A phenylalanine on a helix, surrounded by hydrophobic and acidic neighbours, marks this site on a plasmid stabilization protein from Candidatus Giovannonibacteria. The binder is a nanobody, numbered sequentially rather than by an antibody scheme. Every structure here is predicted, and every statement about binding is inferred from those models, with nothing measured.

Target: MWRIDFSARAEKFLKQNRISKEDIFESLSLAIKKFQGEKVNIDIKRMKGKWEKFYRIRKGEMRIIANFDFDNSSIFVDVIDWRGRAYK

Starting nanobody: QVQLQESGGGLVQAGGSLRLSCTASGRTRSINVMGWFRQAPGKDREFVAAIDLIIEYTDNAGSVKGRFTISRDNAKNTVYLQMNSLKPEDTAVYYCAASRGFRLRTEETYNYWGQGTQVTVSS

Predicted starting complex, target first:
């Protein structure tokens, strides 16, 4: 069973934009299927620099930044935003 | 094609427990969610509980929260509904359902349905 936690800013984004956590869970489930070797259609990349332990998932105009801890079966969703609107 | 087979229904006294099982067979690799719905006589079918089979996220209807627990056996393509502290109001036909999507509560997104198993809770 995966433990899934959202940062305060991610929670705020979901509430303000009326986005269901189920939409986020879909992207997370697809990511897990890909990490397990399945051929799935997901736009996911490993991040670099200060984010090097995080992955970026793009779904339409939405960007999800999350850490996947396979040893503890946990996911931390740190940022959800609209593409191109993140603070520089 | 996916086939769903329920088992474990029956007659039980109020306060008792039952465990329902649902086994999926066929082209099960496309199934991402499995869940339970129930329909009492004269009422609409209602959501009970569901599980995302990938991340094992679960959701329960408010009316059964704390009493019913959904779980899965990864090796057997099987989900379970553990029903504790049963009440006469829980009497219904319980249907297993499976989805190729990722929505848990929305009946209309479920693609495959079992035949149902009767649960009767006597006072």
């Amino acid at each position: 069973m995966w433990r899934i936690d959202f940062s305060a800013r991610a929670e705020k984004f979901l509430k303000q934009n009326r986005i269901s956590k189920e939409d986020i869970f879909e992207s997370l489930s697809l990511a897990i299927k890909k990490f397990q070797g399945e051929k799935v259609n997901i736009d996911i990349k490993r991040m670099k620099g200060k984010w090097e332990k995080f992955y970026r998932i793009r779904k339409g105009e939405m960007r999800i930044i999350a850490n996947f801890d396979f040893d503890n079966s946990s996911i931390f969703v740190d940022v959800i935003d609209w593409r191109g609107r993140a603070y520089k | 094609q996916v086939q769903l087979q329920e088992s474990g229904g029956g007659l039980v006294q109020a306060g008792g427990s039952l465990r329902l099982s649902c086994t999926a067979s066929g082209r099960t690799r496309s199934i991402n969610v499995m869940g339970w719905f129930r329909q009492a006589p004269g009422k609409d079918r209602e959501f009970v509980a569901a599980i995302d089979l990938i991340i094992e996220y679960t959701d329960n209807a408010g009316s059964v929260k704390g009493r019913f627990t959904i779980s899965r056996d990864n090796a057997k393509n099987t989900v379970y509904l553990q029903m504790n502290s049963l009440k006469p109001e829980d009497t219904a036909v319980y249907y297993c359902a499976a989805s190729r999507g990722f929505r848990l509560r929305t009946e209309e997104t479920y693609n495959y349905w079992g035949q149902g198993t009767q649960v009767t809770v006597s006072s």

That phenylalanine is the target's F25. The nanobody's CDR2 loop lies against it and reaches M1, W2 and I4, while CDR3 meets the helical residues E22, D23 and E26. Each variant mutates the working design, the best nanobody so far, and is compared with it.

## Variant 1: I54Q

What does I54Q do in CDR2?

Prediction: It makes a much poorer predicted binder. I54 rests against the target's S29, I32 and K33, whereas the glutamine variant cannot be placed reliably. A long polar side chain probably suits this partly hydrophobic patch badly.

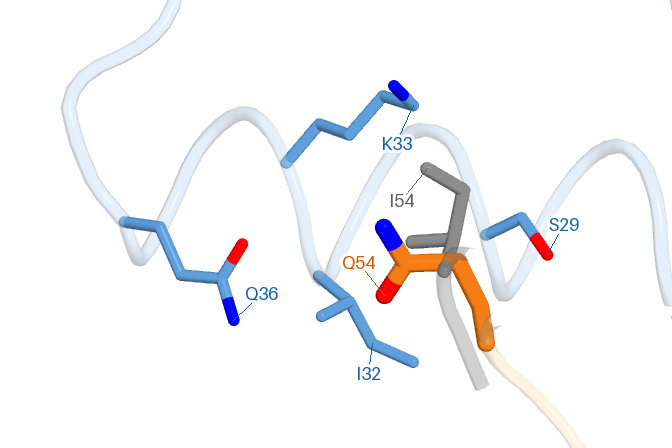
I54Q near target S29, I32 and K33, with the old side chain gray, the new one orange and target residues blue. Here and below, any dashes link polar atoms that lie close in one sampled model; only those that persist from model to model count as bonds in the text.

## Variant 2: R29S

How does R29S, in CDR1, compare?

Prediction: Predicted binding is about the same. The arginine has no lasting target contact, and serine only grazes the target's K33. Binder E56 loses its hydrogen bond to the target's M1 backbone at no evident cost. The working design keeps R29.

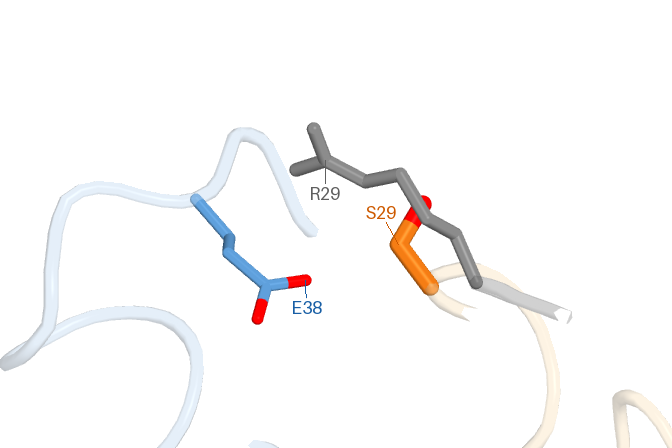
R29S with target E38.

## Variant 3: I55M

What follows from I55M in CDR2?

Prediction: The variant is a poorer predicted binder. I55 forms a backbone hydrogen bond with the target's W2 and nestles against W2, I4, F25 and S29. Methionine keeps all this and also reaches L28 and I32, so lost contacts are not the explanation. Its flexible chain may cost more to hold still.

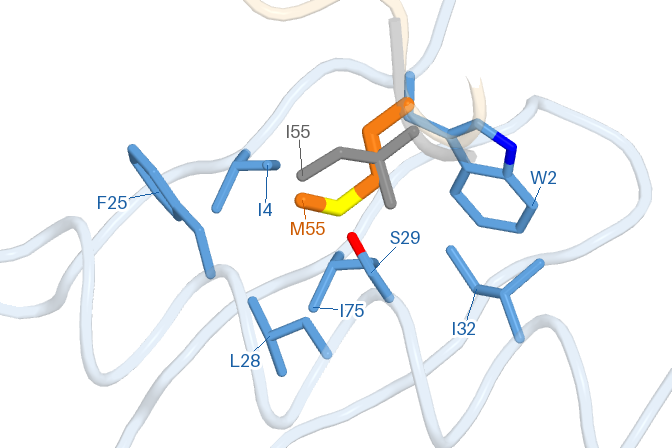
I55M among target W2, I4, F25, L28 and I32.

## Variant 4: R103S

And R103S, in CDR3?

Prediction: A poorer predicted binder results. R103 forms salt bridges with the target's E22 and D23, while serine, short and neutral, hardly reaches E22. The lost charge pairing is the likely cause.

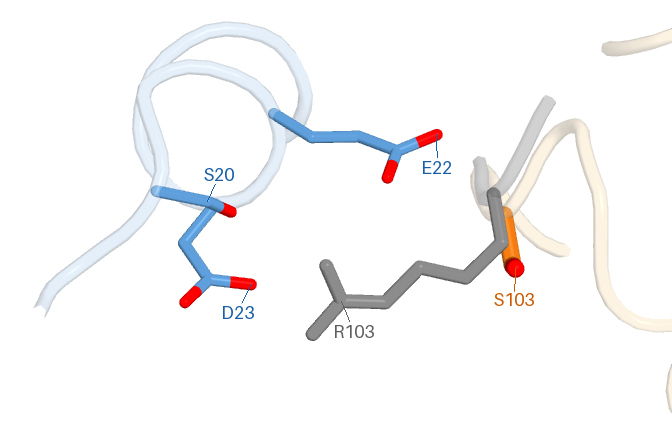
R103S beside target E22 and D23.

## Variant 5: I54E+R105M

How do I54E in CDR2 and R105M in CDR3 fare together?

Prediction: They give a much poorer predicted binder. No dependable pose emerges. I54E puts a charge where isoleucine meets the target's I32, and R105M removes one that brushes the target's E22. The result echoes I54Q, but neither mutation can be blamed alone.

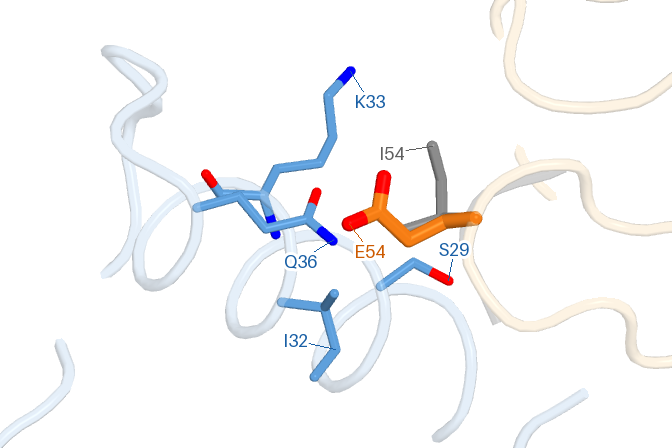
I54E near target S29, I32 and K33, with the variant laid onto the earlier design's pose.

## Variant 6: F102V

What happens with F102V in CDR3?

Prediction: This is a far poorer predicted binder. The F102 ring lies across the target's E26, S29 and L30, and with valine the model finds no convincing placement. Valine is hydrophobic too, but probably too small to cover this stretch of helix.

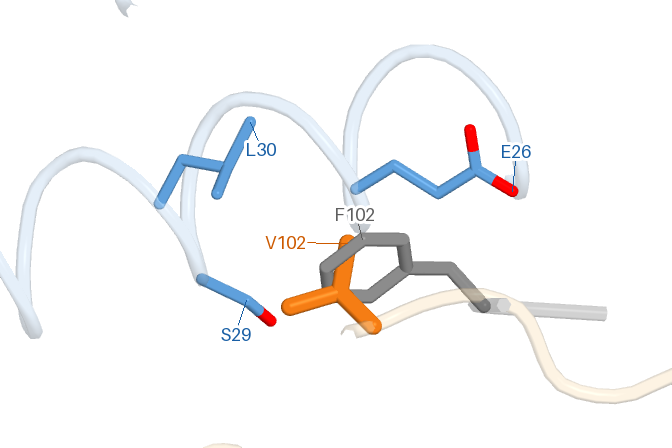
F102V against target E26, S29 and L30.

## Variant 7: D52I

Where does D52I, in CDR2, lead?

Prediction: To a better predicted binder, which becomes the working design. D52 hydrogen-bonds to the target's S29, whereas isoleucine leans on F25, plausibly a better partner for a hydrocarbon side chain than for a charged one.

The surroundings shift too. The backbone bond to target W2 passes from binder I55 to I54, which lets go of target K33. At the target's M1, binder R72 makes contact and E56 loses its hydrogen bond.

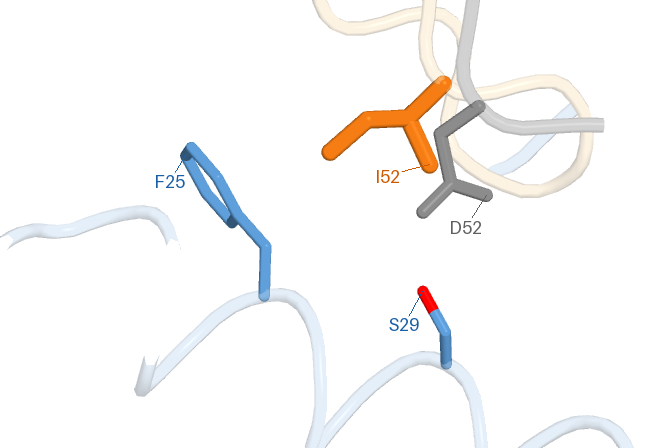
D52I near target F25 and S29.

## Variant 8: R103Y

How does R103Y fare?

Prediction: It yields a poorer predicted binder. Tyrosine touches the target's E22 and hydrogen-bonds to D23, but cannot replace arginine's salt bridges. Taken with R103S, this suggests that positive charge matters more here than bulk.

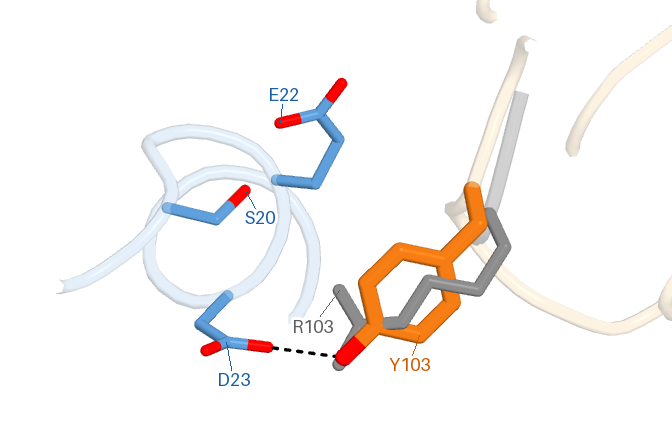
R103Y beside target E22 and D23.

## Variant 9: I54T

What is the effect of I54T?

Prediction: The variant is neither a better nor a poorer predicted binder, so I54 stays. Threonine keeps the backbone bond to the target's W2, gives up contact with I32 and adds a hydrogen bond to S29. Some polarity seems acceptable in a compact side chain branched like isoleucine.

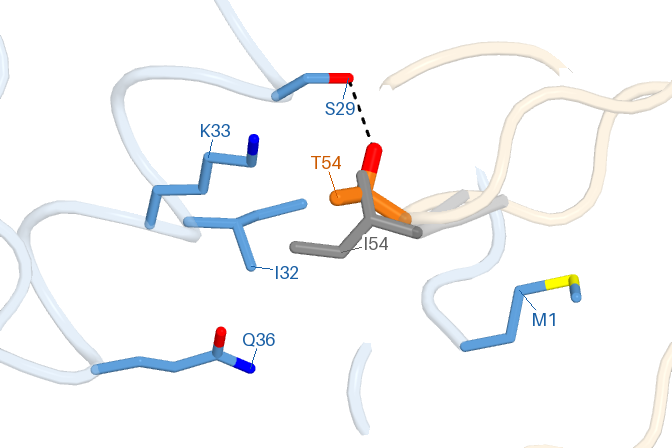
I54T near target S29, I32 and K33.

## Variant 10: F102R

What about F102R?

Prediction: The nanobody becomes a much poorer predicted binder. Phenylalanine covers the target's E26 and S29. Arginine leaves S29, which binder I55 now touches, and forms salt bridges with D23 and E26, but comes near the target's like-charged K59. Charge pairing apparently cannot substitute for the ring.

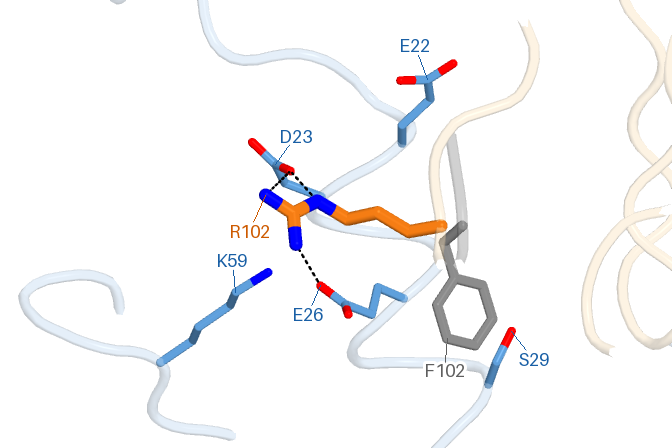
F102R among target D23, E26, S29 and K59.

## Variant 11: I55L

What does I55L bring?

Prediction: It is a better predicted binder and joins D52I in the working design. Like isoleucine, leucine sits against the target's I4 and F25. It packs less against W2 but takes back the backbone bond to that residue from binder I54, while binder R72 leaves target M1. Branching farther from the backbone may seat the loop more comfortably.

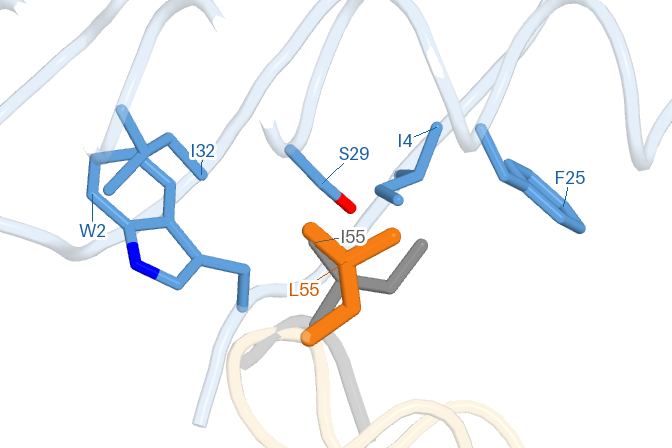
I55L among target W2, I4 and F25.

## Variant 12: F102T

How does F102T compare?

Prediction: A far poorer predicted binder comes out. Threonine hydrogen-bonds to the target's E22 backbone and still touches E26, but loses the ring's contacts with S29 and L30. As with valine, too little of the helix seems to be covered.

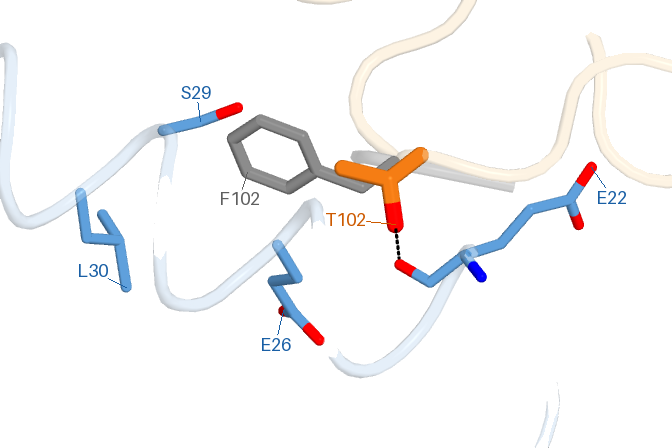
F102T near target E22, E26, S29 and L30.

## Variant 13: F102S+L104R

What comes of pairing F102S with L104R in CDR3?

Prediction: The pair makes a much poorer predicted binder. Its pose is uncertain. Both the F102 ring and the L104 side chain are gone, the latter from a residue that rests on the target's E22 and bonds to it through its backbone. Earlier variants make the ring a suspect, but the effects cannot be separated.

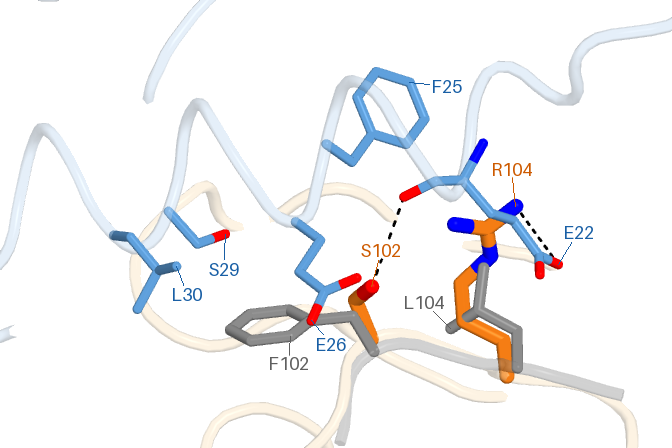
F102S+L104R near target E22, F25, E26 and L30.

## Variant 14: L55M

What does L55M do?

Prediction: This variant is a poorer predicted binder. Methionine spreads beyond the target's I4 and F25 to W2, L28 and S29, but loses leucine's backbone bond to W2. Since I55M kept that bond and also fell behind, side-chain shape or flexibility is the likelier common cause.

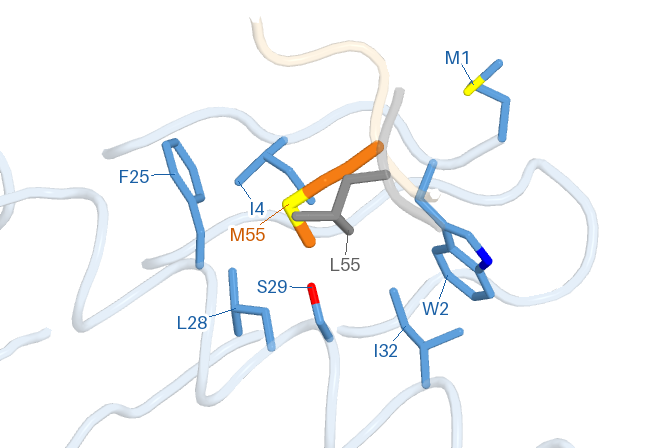
L55M among target W2, I4, F25 and L28.

## Variant 15: I52L

How does I52L turn out?

Prediction: Leucine gives a poorer predicted binder. Both side chains touch the target's F25. The backbone bond to target W2 moves from binder L55 to I54, binder R72 meets target M1, and the backbone of binder R29 bonds to target K33. Similar CDR2 shifts accompanied the gain from D52I, so the contacts leave this result unexplained.

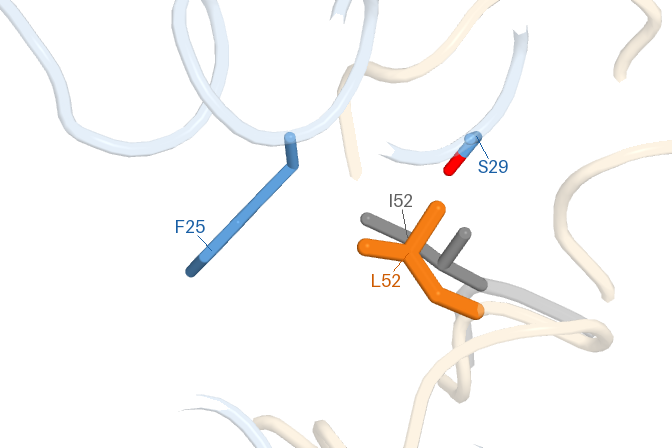
I52L near target F25 and S29.

## Variant 16: E56G+T106R

What follows from E56G in CDR2 together with T106R in CDR3?

Prediction: They make a far better predicted binder, and both are kept. E56 touches the target's M1 and hydrogen-bonds to its backbone, while glycine only skims it. Position 106 has no persistent target contact before or after, and binder L55 gains contact with target S29.

These contacts explain little. Glycine might relax CDR2, or the more positive net charge might suit the acidic helix, but neither mutation is tested alone.

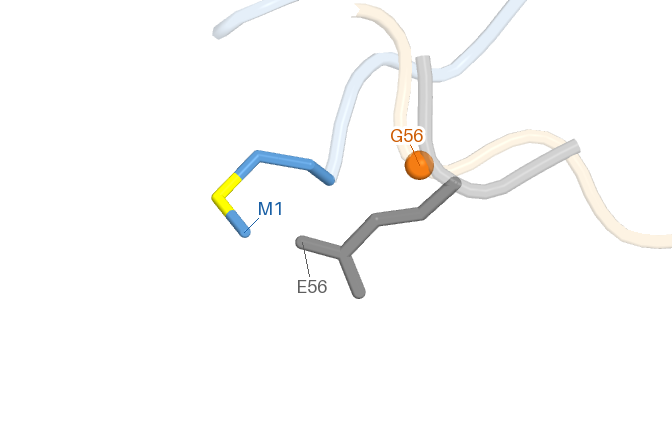
E56G beside target M1.

## What the target asks for

The best design carries D52I+I55L+E56G+T106R. It is a far better predicted binder than the starting nanobody, with a confidently modelled interface.

Final nanobody: QVQLQESGGGLVQAGGSLRLSCTASGRTRSINVMGWFRQAPGKDREFVAAIILILGYTDNAGSVKGRFTISRDNAKNTVYLQMNSLKPEDTAVYYCAASRGFRLRREETYNYWGQGTQVTVSS

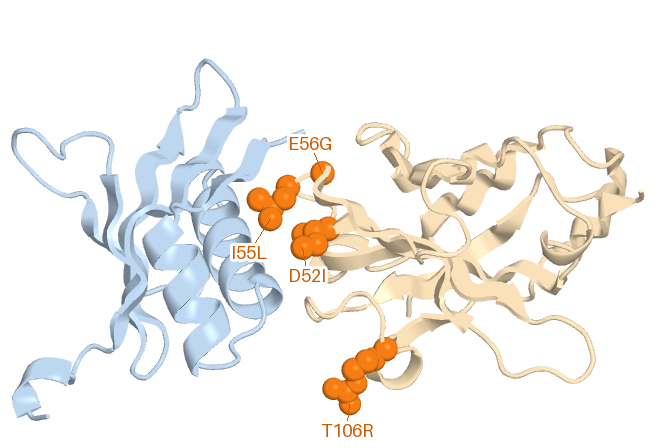
The whole final complex, with the target pale blue, the binder pale orange and side chains that differ from the start as orange spheres.

The predictions favor hydrophobic CDR2 side chains around the target's F25: isoleucine at 52, leucine at 55 and the untested Y57. L55 also meets target I4, L28 and S29 and forms a backbone bond with W2. Position 54, by the target's S29 and I32, suits compact isoleucine or threonine.

In CDR3, they favor phenylalanine at 102 over target E26 and S29, and arginine at 103 against E22 and D23, with L104 also resting on E22. G56 and R106 are supported only as a pair.

The predictions argue against aspartate or leucine at 52, long polar side chains at 54, methionine at 55, a neutral residue at 103 and, most consistently, losing the ring at 102.